The surface this binder covers is made of a few strands, a neighbouring helix and the loops around them. It belongs to an NADP-dependent oxidoreductase domain-containing protein from Nitrospina sp., and the binder is a nanobody. Every structure and outcome here comes from prediction, and none from measurement.

Target sequence: MVSLKKSGKAKTIGLSNFKADDLELLGNHIKEFNLNQIPYSLLDRGYEGKTLNLCKKNSLQYMAFSPTAQGLLARPMKEKDLEMPTRKMHHLFKPAIYSKAKKVWETVRIIASELGRNPIEVAIAWVLKQENIFTAIVGSRHPEQVEEFAPAGNLQLSVEHLSRLTEASNAFPAVKVRS

Starting nanobody: QVQLQESGGGLVQAGGSLRLSCAASGSIDSDYAMGWYRQAPGKEREFVAGIEPDGSINYADSVKGRFTISRDNAKNTVYLQMNSLKPEDTAVYYCAVGKSIYIYDLPPKPTLYLYWGQGTQVTVSS

Residues are numbered sequentially along each chain, not by an antibody scheme. The starting design cannot be placed reliably on the target, and each candidate is made from, and compared with, the best design so far.

## Positions 102 and 112

What happens if we change tyrosine 102 to tryptophan and leucine 112 to proline, both in the binder's CDR3 loop? Predicted binding is reduced. Neither design settles into a dependable position, so contacts cannot explain the loss.

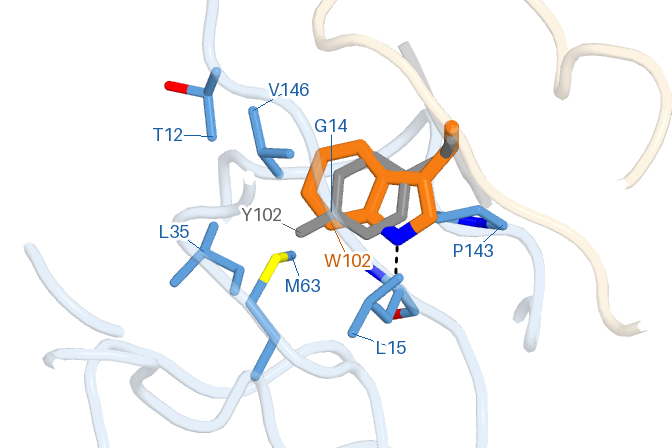
Tyrosine 102 to tryptophan near the target's Gly14, Leu15 and Met63, with the old side chain gray, the new one orange and target residues blue. Only one of the repeated predictions is pictured each time, with dashes for its possible hydrogen bonds; only those that persist from model to model count as bonds in the text.

## Position 110

How about proline 110 to glutamine, also in CDR3? This is a predicted gain, and we keep it. The binder can now be placed, although Gln110 only grazes the target's Met1. Removing proline may free the loop to take a more suitable shape.

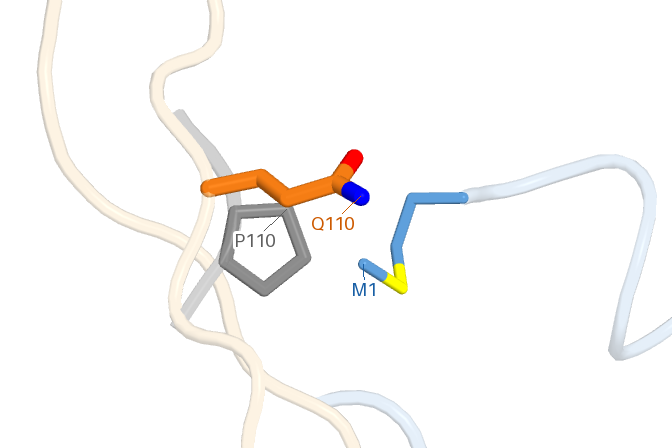
Proline 110 to glutamine, with the target's Met1.

## Position 99

Can CDR3 take lysine 99 to tyrosine? The edit is predicted to destabilize the complex greatly. Lys99 forms a salt bridge with the target's Asp22, hydrogen-bonds to the backbone of Asn17 and lies against Phe18. With tyrosine, no reliable placement remains, probably because a bulky neutral ring cannot replace that positive charge.

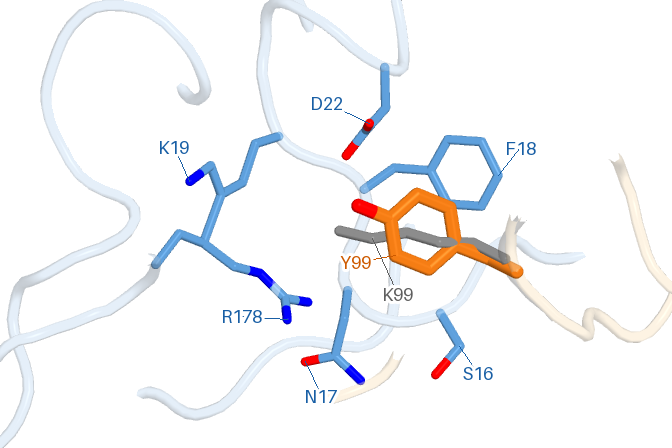
Lysine 99 to tyrosine, laid onto the earlier design's pose, with the target's Asn17, Phe18 and Asp22.

## Position 102

What does tyrosine 102 to glutamine do? The modelled interface deteriorates. Tyr102 makes a backbone hydrogen bond with the target's Gly14 and rests against Ser16, Gln37, Pro143 and Glu144. The glutamine version has an uncertain position, suggesting that a flexible polar chain is a poor substitute for the ring.

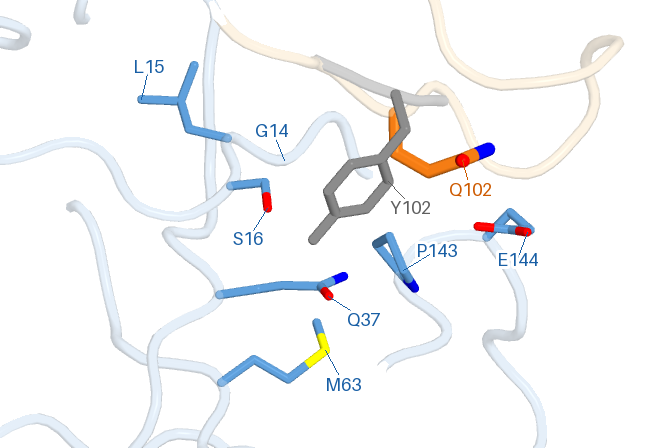
Tyrosine 102 to glutamine, with the target's Gly14, Ser16 and Gln37.

## Position 102 again

And tyrosine 102 to phenylalanine? Predicted binding is greatly improved, and this becomes the best design so far. The backbone bond to the target's Gly14 and the contact with Gln37 persist, but the ring trades Ser16, Pro143 and Glu144 for Gly14, Leu15 and Met63. Losing the hydroxyl probably lets it settle on this greasier patch. The binder's Tyr104 also reaches the target's Phe134.

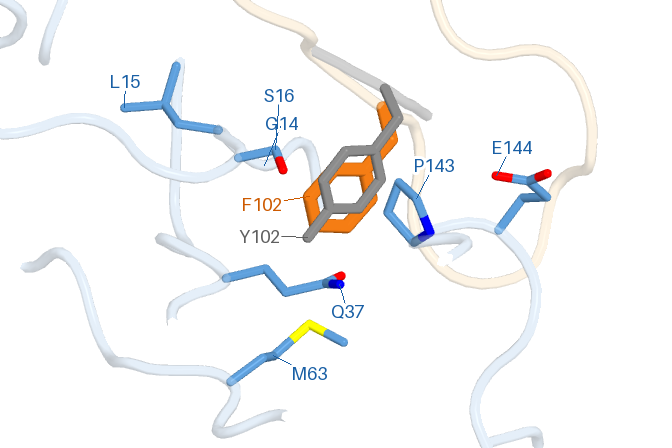
Tyrosine 102 to phenylalanine, with the target's Leu15, Gln37 and Met63.

## Positions 105 and 111

Where do aspartate 105 to glutamate and threonine 111 to isoleucine, both in CDR3, take us? They are predicted to stabilize the complex, and both stay. Neither old residue has a lasting contact, nor does Ile111, but the longer Glu105 forms a salt bridge with the target's Lys9. That may help, though the edits cannot be separated. The gain comes despite the binder's Asp29 approaching the like-charged target Asp22.

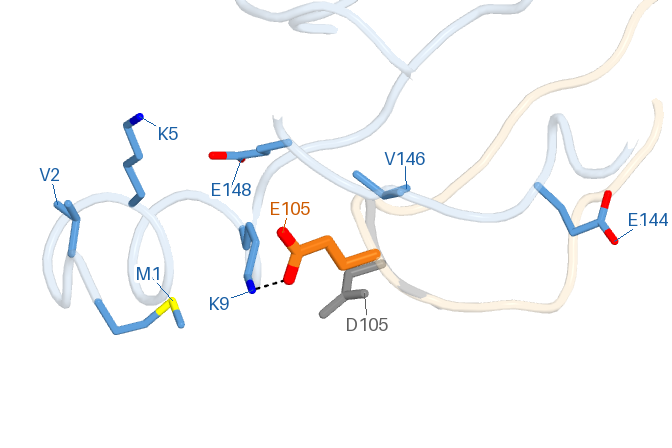
Aspartate 105 to glutamate, with the target's Lys5 and Lys9.

## Positions 31, 107 and 115

Suppose we combine aspartate 31 to asparagine in CDR1 with proline 107 to arginine and tyrosine 115 to phenylalanine in CDR3? The result is a predicted loss. Positions 31 and 115 still touch the target's Asn17 and Leu25 respectively, and Arg107 brushes Gln37, Met63 and Ile137, where proline had no regular partner. The binder's Ile101 and Ile103 gain contacts while its Leu114 leaves the target's Asp22. No single cause stands out.

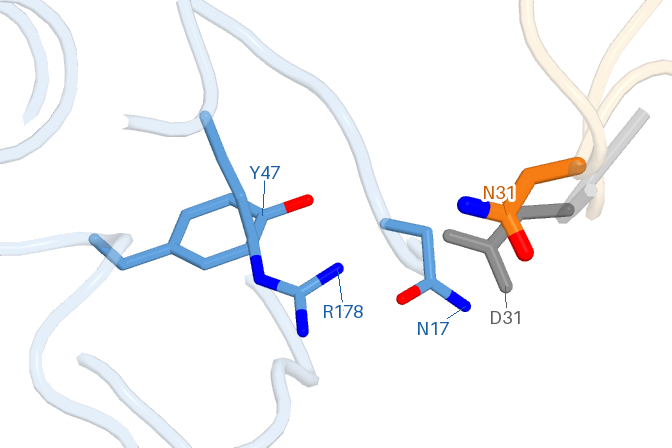
Aspartate 31 to asparagine, with the target's Asn17, Tyr47 and Arg178.

## Back to 102

What follows from phenylalanine 102 to methionine? The modelled interface deteriorates sharply. Met102 retains the backbone bond to the target's Gly14 and touches Ser16 and Gln37, but gives up Leu15 and Met63. The binder shifts, and although it makes new contacts, its Tyr104 loses the target's Phe134. Being hydrophobic seems insufficient here without the flat, rigid ring.

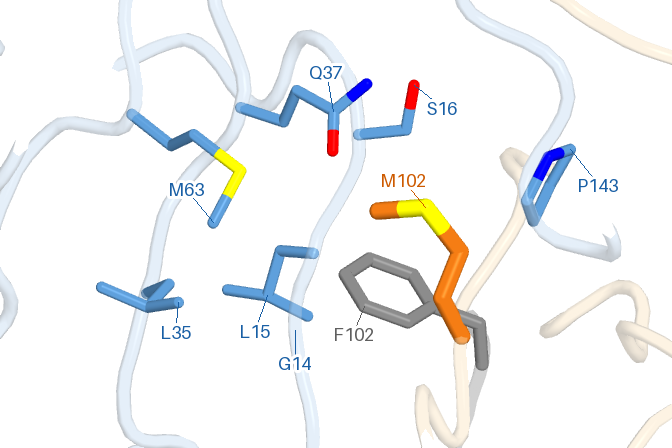
Phenylalanine 102 to methionine, with the target's Leu15, Ser16 and Met63.

## Position 100

What about serine 100 to isoleucine in CDR3? Predicted binding is essentially unchanged, so serine stays. Both residues bond to the target's Ser16 backbone to backbone, which needs no particular side chain. Isoleucine also leans on Ser16, and the binder's Ile101 meets the target's Phe18, without evident benefit.

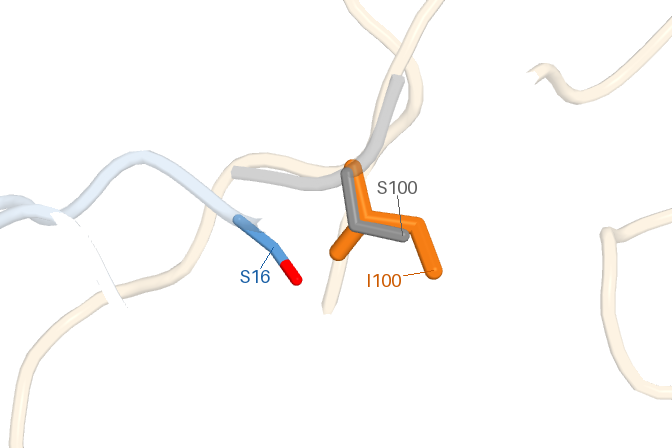
Serine 100 to isoleucine, with the target's Ser16.

## Positions 102 and 115

How do phenylalanine 102 to glycine and tyrosine 115 to phenylalanine fare together? They bring a large predicted loss. The binder's position becomes uncertain. Glycine removes the ring that lay on the target's Leu15 and Met63, making it the likelier cause, since Phe115 kept its contact with Leu25 in an earlier candidate.

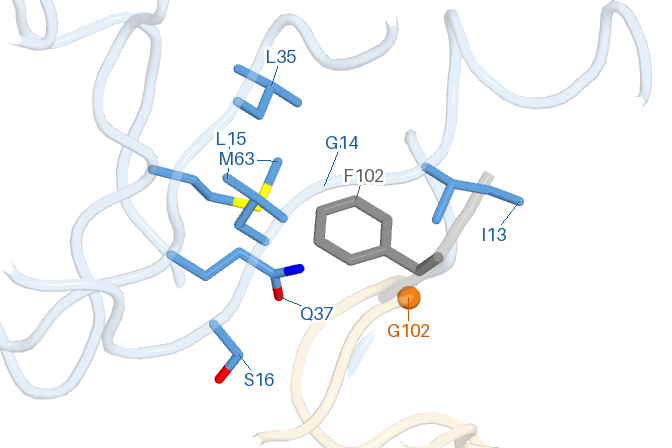
Phenylalanine 102 to glycine, with the target's Gly14, Leu15 and Met63.

## Position 104

What comes of tyrosine 104 to threonine in CDR3? It is predicted to destabilize the complex. Tyr104 makes a backbone hydrogen bond with the target's Thr12 and lies across Thr12, Leu35, Met63 and Phe134. Threonine holds on to Thr12 alone, apparently too short to reach the hydrophobic residues.

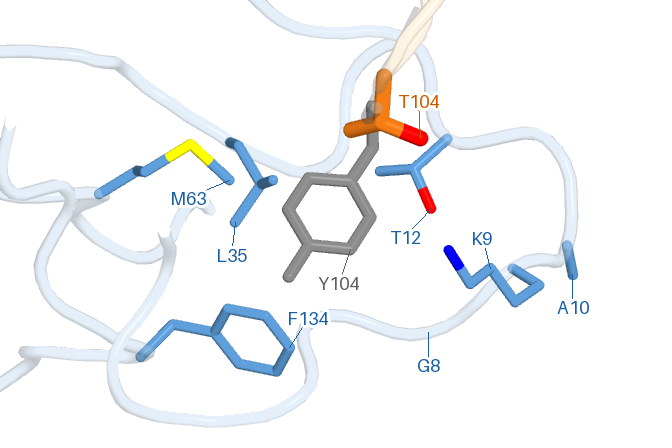
Tyrosine 104 to threonine, with the target's Thr12, Leu35, Met63 and Phe134.

## Positions 57, 108 and 109

What if we pair isoleucine 57 to threonine in CDR2 with proline 108 to arginine and lysine 109 to glycine in CDR3? Predicted binding stays about level, and the edits are dropped. The binder shifts and its Ile101 meets the target's Phe18, but none of the edited positions engages the target consistently, before or after.

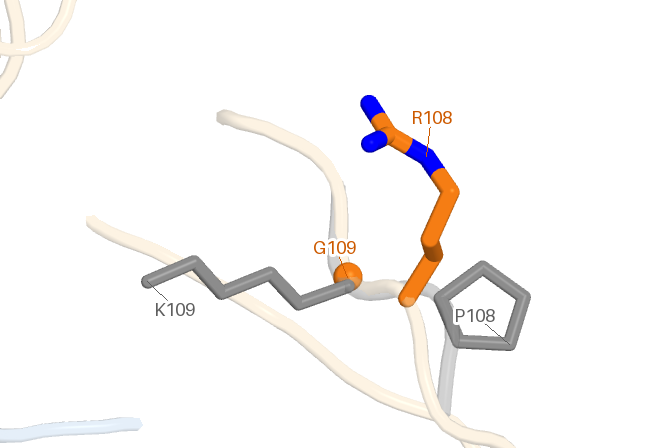
Lysine 109 to glycine and proline 108 to arginine, with no target residue near enough to draw.

## Positions 32, 104 and 106

How does the complex respond to tyrosine 32 to phenylalanine in CDR1, plus tyrosine 104 to phenylalanine and leucine 106 to proline in CDR3? Predicted binding is reduced. Without its hydroxyl, position 32 loses a hydrogen bond to the target's Asp22. Phe104 touches the target's Thr12 and Pro143 but loses the backbone bond, along with Leu35, Met63 and Phe134. Position 106 stays out of contact, though proline could reshape the loop. Any of these edits might be responsible.

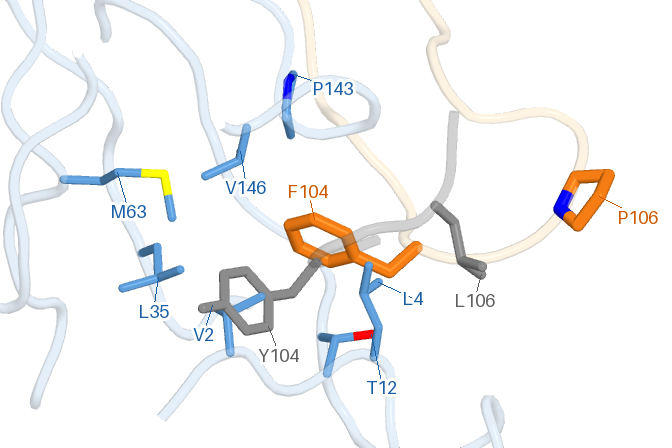
Tyrosine 104 to phenylalanine and leucine 106 to proline, with the target's Thr12, Leu35, Met63 and Pro143.

## Positions 109 and 113

Do lysine 109 to glycine and tyrosine 113 to phenylalanine, both in CDR3, make a difference? The modelled interface is about as good as before, and neither is kept. Old and new residues alike lack a stable partner on the target.

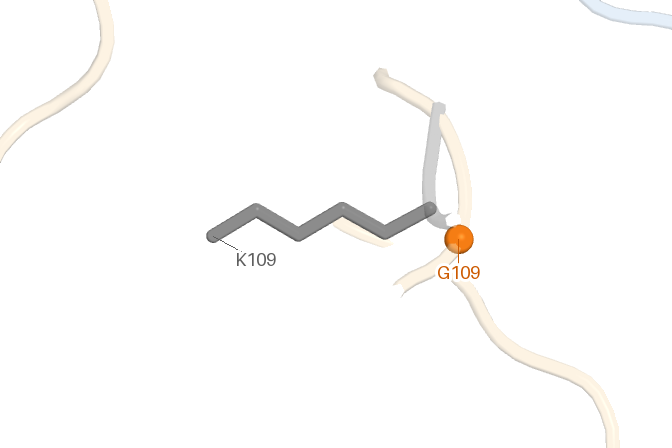
Lysine 109 to glycine, with no target residue close enough to show.

## Positions 106 to 108

What of three neighbours in CDR3: leucine 106 to asparagine, proline 107 to glycine and proline 108 to arginine? The modelled interface improves, and all three carry forward. None holds a contact before or after. However, the binder's Ile101 now rests on the target's Leu15 and Phe18, its Ile103 meets Lys11, and its Asp29 moves away from the target's Asp22. Replacing the prolines may relax the loop, but no edit can be credited alone.

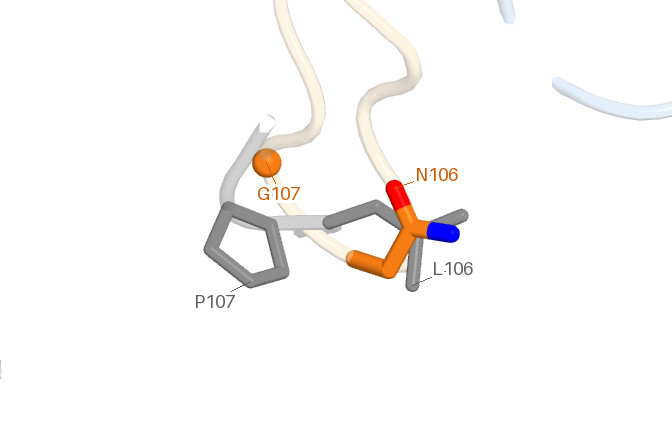
Leucine 106 to asparagine and proline 107 to glycine, with no target residue within drawing range.

## Position 52

Does glutamate 52 to aspartate in CDR2 matter? Predicted binding hardly moves, so glutamate remains. Neither acid has a persistent target contact, and a new hydrogen bond from the binder's Tyr115 to the target's Asp22 brings no clear advantage.

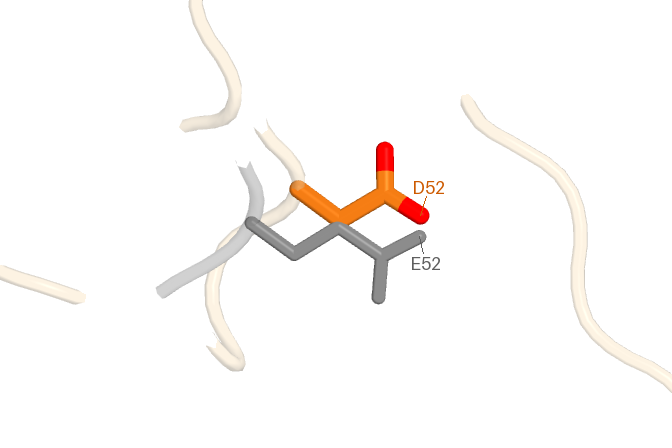
Glutamate 52 to aspartate, with no target residue near enough to appear.

## Position 112

What should we expect from leucine 112 to methionine? There is no real predicted gain or loss, and leucine stays. Leu112 skims the target's Phe18, Leu26 and Phe33, whereas Met112 sits more snugly against Met1, Leu26 and Phe33. Either hydrophobic chain seems adequate.

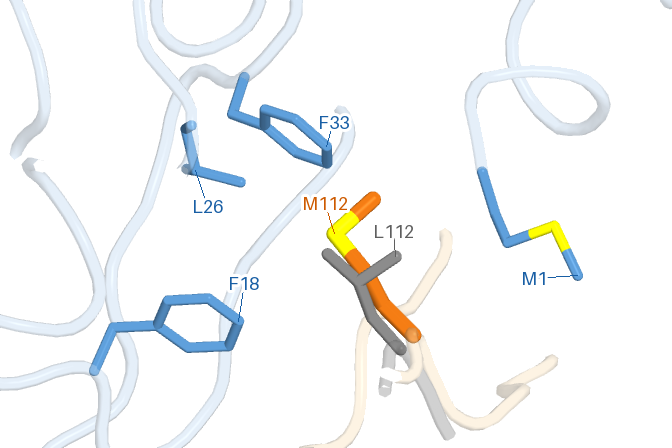
Leucine 112 to methionine, with the target's Met1, Phe18, Leu26 and Phe33.

## Position 104 again

How does tyrosine 104 to asparagine turn out? It gives a predicted loss. The backbone bond to the target's Thr12 survives, but the ring's contacts with Thr12, Leu35, Met63 and Phe134 vanish. The binder shifts, its Ile101 leaves the target's Leu15, and its Glu105 loses hydrogen bonds to Thr12. Like threonine, asparagine seems too small and polar for this patch.

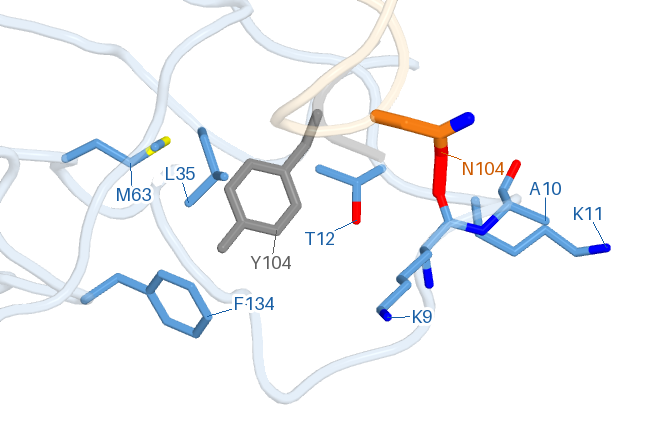
Tyrosine 104 to asparagine, with the target's Thr12, Leu35, Met63 and Phe134.

## What this target wants

The best design overall carries Phe102, Glu105, Asn106, Gly107, Arg108, Gln110 and Ile111. Its interface is modelled with confidence, and its predicted binding is greatly improved over the start.

Final nanobody: QVQLQESGGGLVQAGGSLRLSCAASGSIDSDYAMGWYRQAPGKEREFVAGIEPDGSINYADSVKGRFTISRDNAKNTVYLQMNSLKPEDTAVYYCAVGKSIFIYENGRKQILYLYWGQGTQVTVSS

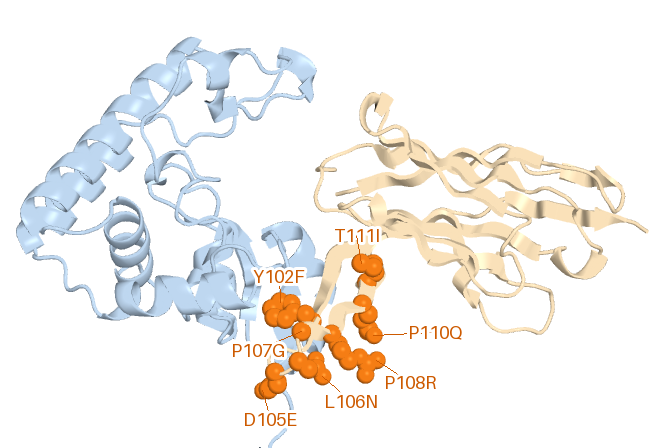
The whole final complex, with the target pale blue, the binder pale orange and side chains that differ from the start as orange spheres.

The predictions favor a CDR3 that runs alongside the target's strand, with the backbones of binder positions 100, 102 and 104 bonded to the target's Ser16, Gly14 and Thr12. They favor phenylalanine at 102, over the target's Leu15 and Met63, and tyrosine at 104, over Leu35, Met63 and Phe134. The binder's Lys99 supplies a positive charge for the target's Asp22, and its Tyr32 adds a hydrogen bond there.

Around this core, the binder's Ile101, Leu114 and Tyr115 cover the hydrophobic target residues Leu15, Phe18, Leu25 and Phe33. Its Glu105 ends up bonded to the target's Thr12, and its Asp29 paired with Lys19. The side chain at 100 looks tolerant, while fewer prolines between 106 and 110 appear to help indirectly. The predictions argue against trading Lys99 for a neutral ring, putting flexible, tiny or polar residues at 102, or shrinking the side chain at 104.